The target is a DUF6285 domain-containing protein from Marinobacter.

Target sequence: MINEPDSRDLLTEARQVLLDSLVPDLAGEHKYQALMIANAMGMAIREIEQRAQGEPEATDRSLSKFMAGHQLPDDPSKGEQTLARALRDRRLDGDDPELRSVLKGMTEARLRINNPGFLK

Starting minibinder sequence: DEALKERIKSTISHLELIIAFAEASKYKDDEKVKNIVPAIKDYISQLQKLAAKEELSADDINEAFGSIANGLGDALILLDVLDELDANN

Backbone model:
Amino acid sequence: MINEPDSRDLLTEARQVLLDSLVPDLAGEHKYQALMIANAMGMAIREIEQRAQGEPEATDRSLSKFMAGHQLPDDPSKGEQTLARALRDRRLDGDDPELRSVLKGMTEARLRINNPGFLK
Amino acid sequence: DEALKERIKSTISHLELIIAFAEASKYKDDEKVKNIVPAIKDYISQLQKLAAKEELSADDINEAFGSIANGLGDALILLDVLDELDANN
Repeated sequence: MINEPDSRDLLTEARQVLLDSLVPDLAGEHKYQALMIANAMGMAIREIEQRAQGEPEATDRSLSKFMAGHQLPDDPSKGEQTLARALRDRRLDGDDPELRSVLKGMTEARLRINNPGFLK
Repeated sequence: DEALKERIKSTISHLELIIAFAEASKYKDDEKVKNIVPAIKDYISQLQKLAAKEELSADDINEAFGSIANGLGDALILLDVLDELDANN
């Protein structure tokens, strides 16, 4: 049988127990620490989900396609630094709607992990 | 600590790109754009200090989570403002 709970399901259950059963009985510094742990678990859950859906790879492809179309070095580890330098050097247009769309997608992907409530 | 510091550094890189984009825009002097950019720079500064620490306390970790979340939120707001300015002009 390959229908085991995945890491996301286990973390979701653990996080729910923490929030529902433990946090209400805590106060002060321990409550603060428990909420921090729950937040970190939430981010881990969402990161696992994003990777399962292939979003990091799709975001990387969108960035790489844009950079290749503008004859910029296609180094995935330094792509954002290269874009920032190109903008500062006026080799890229700060009013380019294609670049703005790429940047929005990258920002939204990061928010899905770090603050999904912002995206609603 | 190692995974969080990588997330911090990745976030800083992205936020610096967003600032570079806004500062290269013809709308860089718009009131909303002008007010959001310093807020993002402040989050970058906070994140840089946290990434430089040898060990992160629970308070430091929560500060990092908050700065990442708020910095990214402001980045998206900035990009949305630029979209609206283009759409209205």

All structures and binding effects described here are computational predictions, not experimental measurements.

The first variant makes two substitutions in the binder, L17->R and L72->F. L17, in helix 1, rests against target E80, L83, A84 and L103, while L72, in helix 3, meets target R110, L111 and N114. Predicted binding is weaker, so the starting design remains the parent. F72 keeps the same partners, but R17 retains only target L83, and binder H14 loses its hydrogen bonds to target E80. A charge probably suits this largely hydrophobic site poorly.

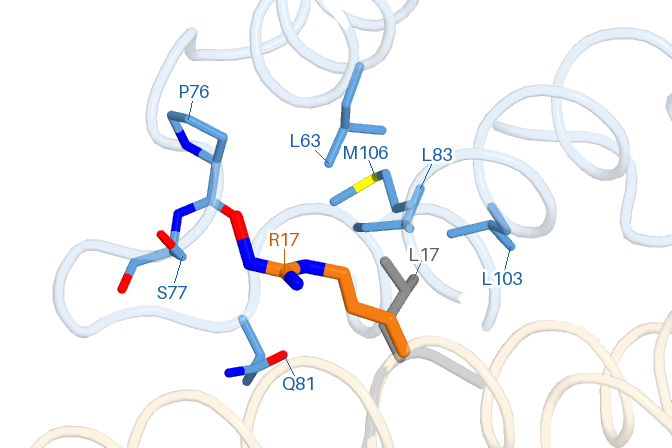
L17->R near target L83, L103 and M106, with the old side chain gray, the new one orange and target residues blue. These views use one predicted model apiece and draw its polar contacts as dashes; the description keeps to bonds found in a majority of the models.

Next come S10->Y in helix 1 and S25->P in the following loop, replacing serines that hydrogen-bond to target R110 and D95, respectively. The pair is expected to hurt. Y10 still bonds to target R110, but P25 lies against target R90, and the loop loses two hydrogen bonds to target D95. Proline lacks a hydroxyl and restricts the backbone, which may reshape the loop.

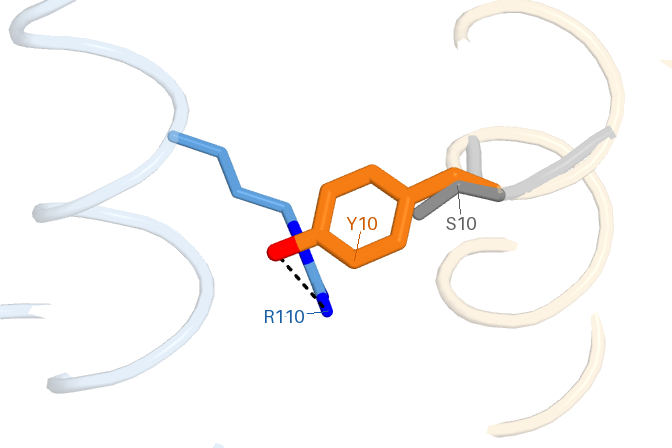
S10->Y beside target R110.

A24->L and L76->W enlarge two side chains: A24 touches target L87, and L76 touches target K104, T107, E108, L111 and F118. This variant is predicted to bind more weakly. Both positions keep their partners, while binder A20 loses target A84 and L87, so the added bulk may displace a neighbor.

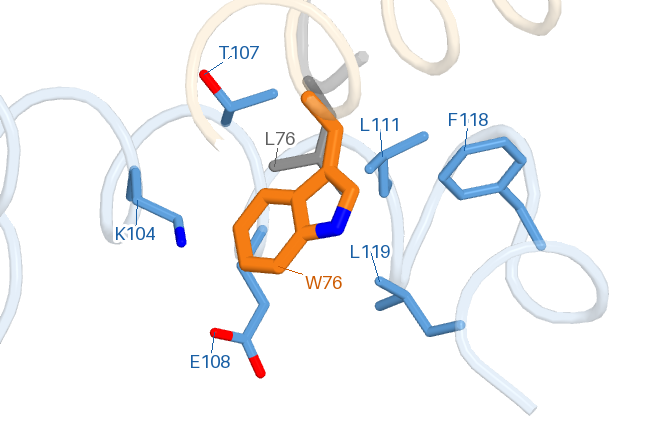
L76->W among target K104, E108, L111 and F118.

L17->M revisits the leucine beside target L83, A84 and L103, together with A69->L, whose alanine meets target N115. Binding is predicted to be weaker than the parent's. M17 trades target A84 for M106, and L69 stays on target N115. Elsewhere, binder N62 loses target M36 and binder L76 loses target F118, hinting that helix 3 sits less well.

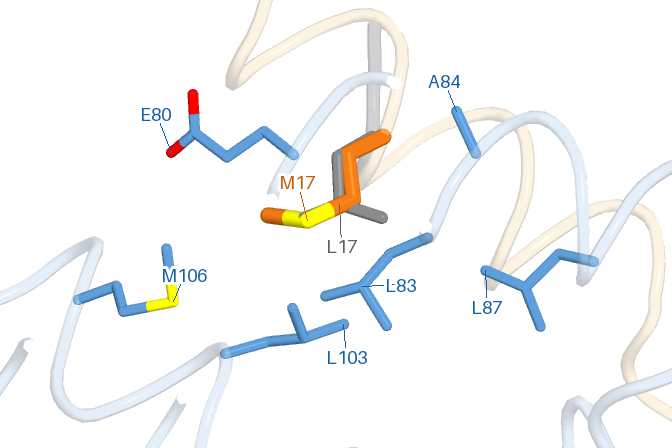
L17->M with target L83, A84, L103 and M106.

G73->A and L76->K both lie in helix 3. The glycine only grazes target L111 and F118, while the leucine covers both and reaches target E108. The variant is predicted to bind more tightly and becomes the parent. A73 now rests on target F118, K76 forms a salt bridge with target E108, and the backbone of binder A69 hydrogen-bonds to target N115. Alanine favors a helix, and lysine combines a nonpolar stem with a charged tip, so either could contribute.

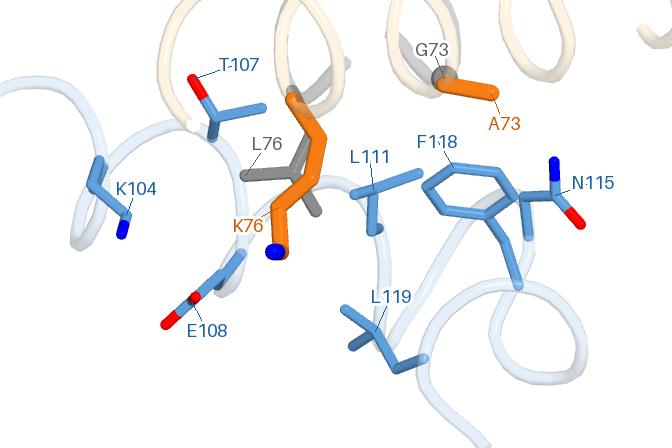
G73->A and L76->K with target E108, L111 and F118.

On this parent, H14->M replaces a histidine that hydrogen-bonds to target E80 and T107, and A73->Y enlarges the alanine on target F118. Predicted binding weakens. M14 fills the same site without the hydrogen bonds, and Y73 finds no additional partner. The lost polar contacts are a plausible cause, though the tyrosine may share the blame.

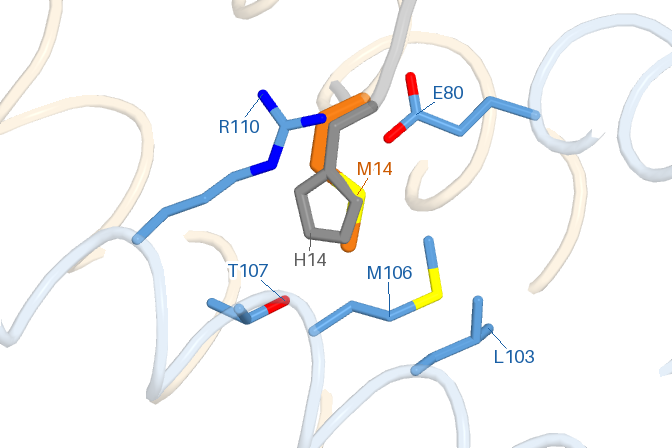
H14->M among target E80, M106, T107 and R110.

F21->L shrinks a helix 1 residue that contacts target L87, G94, L99, R100 and L103, while A75->Y enlarges a helix 3 residue that scarcely reaches target T107. Together they are expected to help, and both are carried forward. L21 keeps target L99, R100 and L103, Y75 lies against target L103 and T107, and binder L79 and L82 gain target R100. Shifting bulk between the helices may let both settle better.

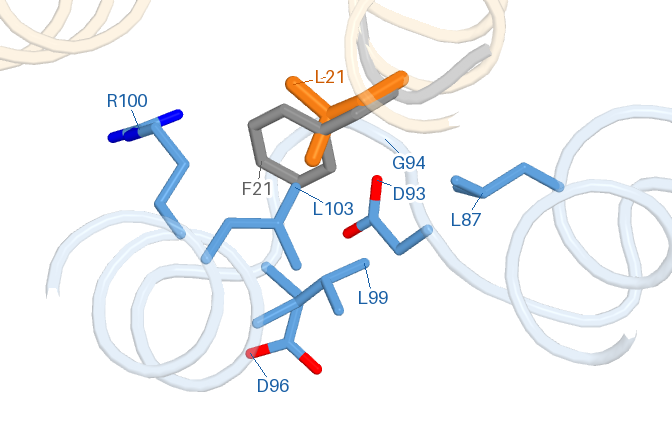
F21->L with target L87, L99, R100 and L103.

S13->Q lengthens a serine at the fringe of target E80 and Q81, and S67->L replaces one with no lasting target contact. Predicted binding is essentially unchanged, and the parent stays. Q13 reaches target Q81, L67 makes no steady contact, and binder H14 loses a backbone hydrogen bond to target E80. The gain and loss may cancel.

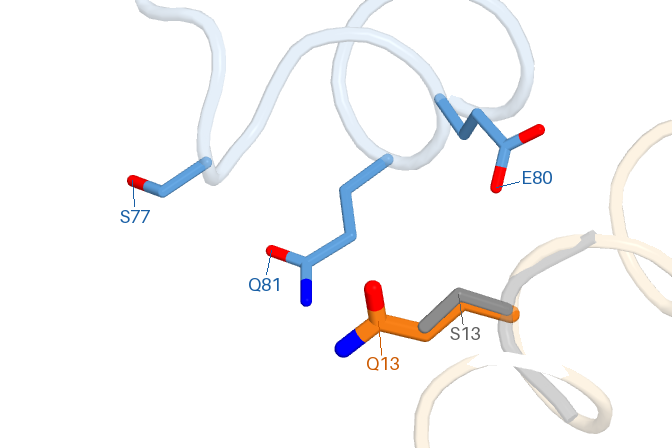
S13->Q near target S77, E80 and Q81.

S13->A shortens that same serine, alongside I18->R, whose isoleucine now only brushes target L103. This variant is predicted to bind far more weakly. A13 makes little contact, while R18 hydrogen-bonds to target T107 and the backbone of target L103, and binder Y75 loses its contact with the latter. The new bonds may not repay the cost of crowding a charge into a nonpolar patch.

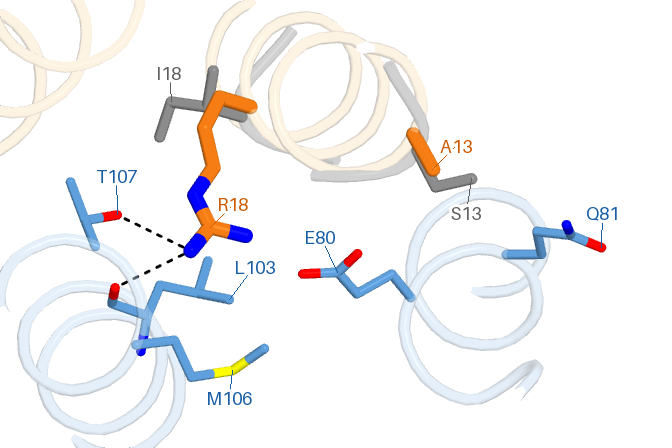
I18->R and S13->A with target E80, Q81, L103 and T107.

A20->L adds bulk against target A84 and L87, while L72->A removes it from target R110, L111 and N114. The combination is expected to hurt considerably. L20 adds target R88, but A72 holds only target L111. Losing leucine's reach probably leaves a gap, although crowding at position 20 cannot be excluded.

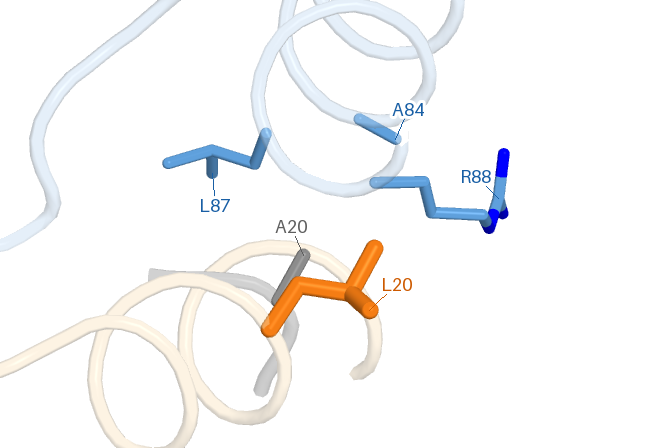
A20->L beside target A84, L87 and R88.

S10->M, L21->I and L82->F arrive together. S10 hydrogen-bonds to target R110, L21 meets target L99, R100 and L103, and L82 leans on target R100. Predicted binding is much weaker. M10 loses the hydrogen bond, and although F82 stays on target R100, binder I21 and L79 no longer touch it. Either loss could matter, despite I21 gaining target L87 and G94.

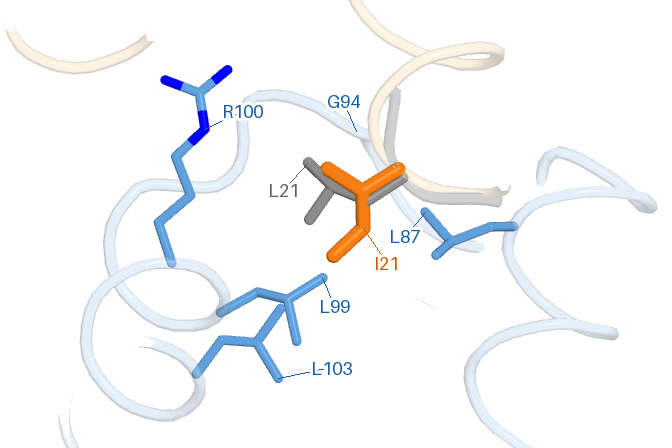
L21->I among target L87, G94, L99, R100 and L103.

S13->Q and S67->L return, now with D1->S at the binder's N-terminus. Of the old residues, only S13 even skims the target, at E80 and Q81. The variant is predicted to bind more tightly, and all three substitutions enter the parent. Q13 hydrogen-bonds to target Q81, binder D80 forms a salt bridge with target K104, and binder A58 meets target Q33. Only D1->S separates this from the earlier neutral pair, yet S1 has no steady target contact, so its role is unexplained.

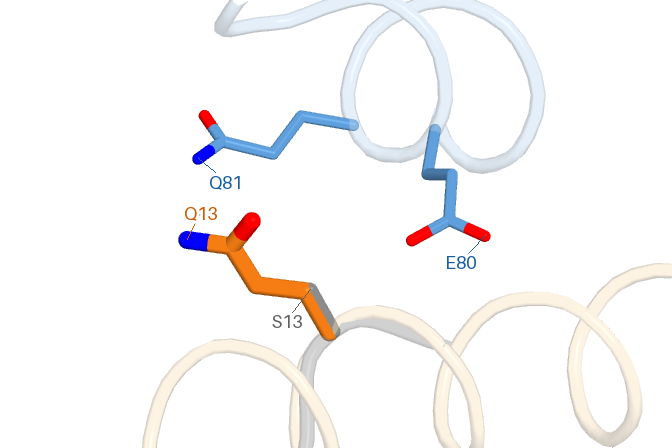
S13->Q beside target E80 and Q81.

A69->I alters the alanine on target N115, and Y75->T removes the ring lying on target L103 and T107. Much weaker binding is predicted. I69 adds target N114 but loses the backbone hydrogen bond to target N115, and T75 hardly reaches the target. Both new residues branch near the backbone, which may also destabilize helix 3.

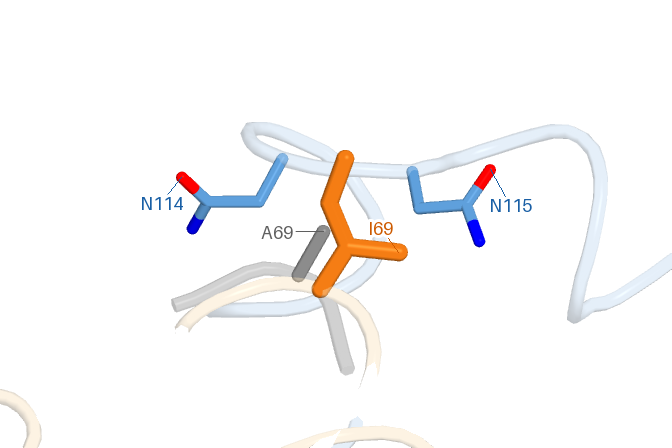
A69->I next to target N114 and N115.

S25->R replaces the loop serine bonded to target D95, and L79->F replaces a helix 3 leucine against target R100, L103 and K104. These are expected to hurt substantially. R25 forms a salt bridge with target D95 but approaches the positive target R100. F79 keeps its partners, while binder L21 loses target L99 and L103. Repulsion and crowding are both plausible.

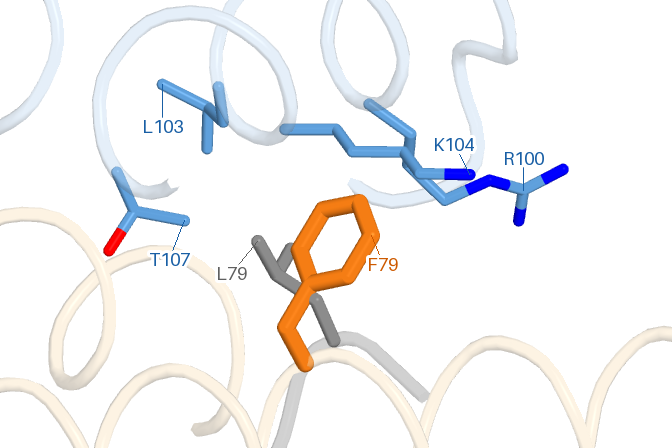
L79->F with target R100, L103, K104 and T107.

L17->I reshapes the leucine on target E80, L83, A84 and L103, and K26->E reverses a loop charge beside target D95. Predicted binding stays about level, so neither is kept. I17 loses only target A84, and E26 preserves the backbone hydrogen bond to target D95 despite their like charges. That bond needs no particular side chain, which may explain the tolerance.

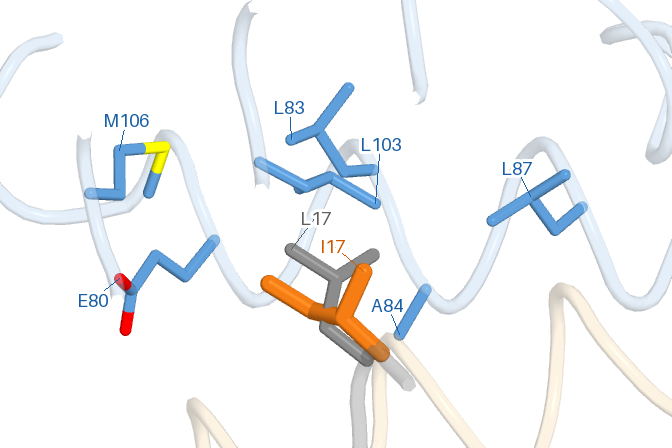
L17->I among target E80, L83, A84 and L103.

E23->D shortens a helix 1 residue with no regular target partner, while L79->E puts an acid where leucine meets target R100, L103 and K104. The variant is predicted to bind more weakly. D23 gains a salt bridge with target R90, and E79 hydrogen-bonds to target T107 but leaves target R100 and L103. New polar contacts apparently fail to replace the nonpolar packing.

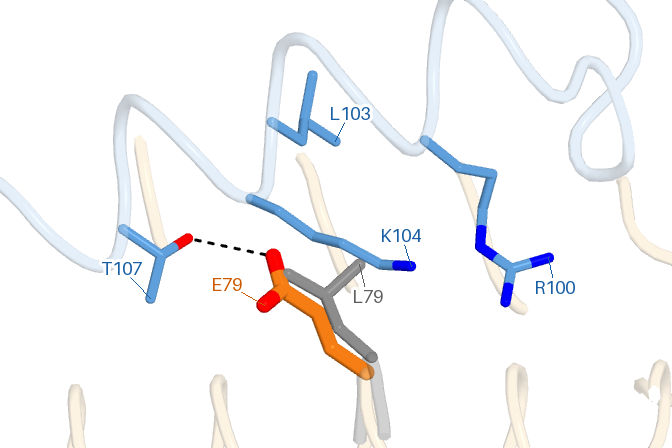
L79->E near target R100, L103, K104 and T107.

K26->P changes the lysine whose backbone bonds to target D95, and L79->F again enlarges the leucine on target R100, L103 and K104. Predicted binding is weaker. Binder positions 25 and 26 both lose their hydrogen bonds to target D95. F79 keeps its contacts, but binder Y75 loses target L103. In both F79 variants a neighbor loses that leucine, suggesting crowding, though neither tests the substitution alone.

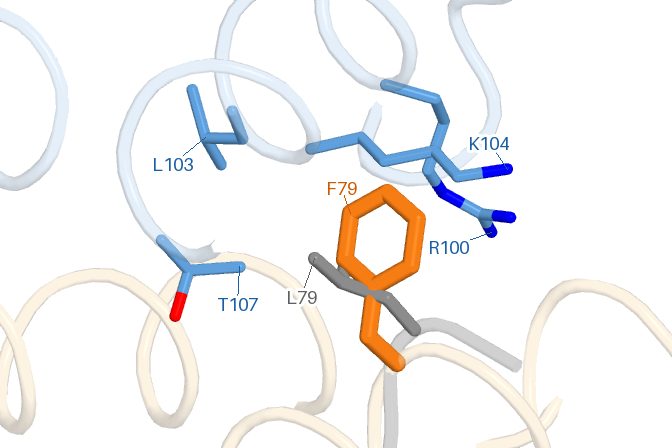
L79->F alongside target R100, L103 and K104.

The best design carries D1->S, S13->Q, F21->L, S67->L, G73->A, A75->Y and L76->K. It is predicted to bind far more tightly than the starting design, with a confidently modelled interface.

Final sequence: SEALKERIKSTIQHLELIIALAEASKYKDDEKVKNIVPAIKDYISQLQKLAAKEELSADDINEAFGLIANGLADYKILLDVLDELDANN

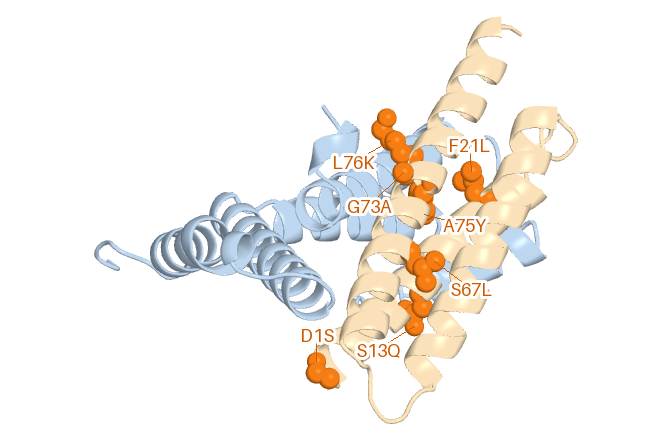
The final complex, with the target pale blue, the binder pale orange and side chains that differ from the start as orange spheres.

The predictions favor a binder that covers the target's nonpolar surface around L103 and L111 with medium-sized aliphatic side chains at positions 17, 21, 72 and 79, plus a tyrosine at 75. Alanine suits binder positions 20, 24, 69 and 73, and the untested F65 covers target A40 and M43. Lysine is favored at 76, where it lies along target L111 and F118, although its salt bridge is absent from the final model.

Around this core, the predictions favor hydrogen bonds from binder S10, Q13 and H14 to target R110, Q81 and E80, respectively, and from the loop at 25 and 26 to target D95. Binder D80, D83 and D86 complement target K104 and R100, and binder R7 pairs with target E47. Because the substitutions come in groups, individual warnings are inferences, but the predictions disfavor charges at 17, 18 and 79, proline in the loop, phenylalanine at 79, and smaller side chains at 72 and 75.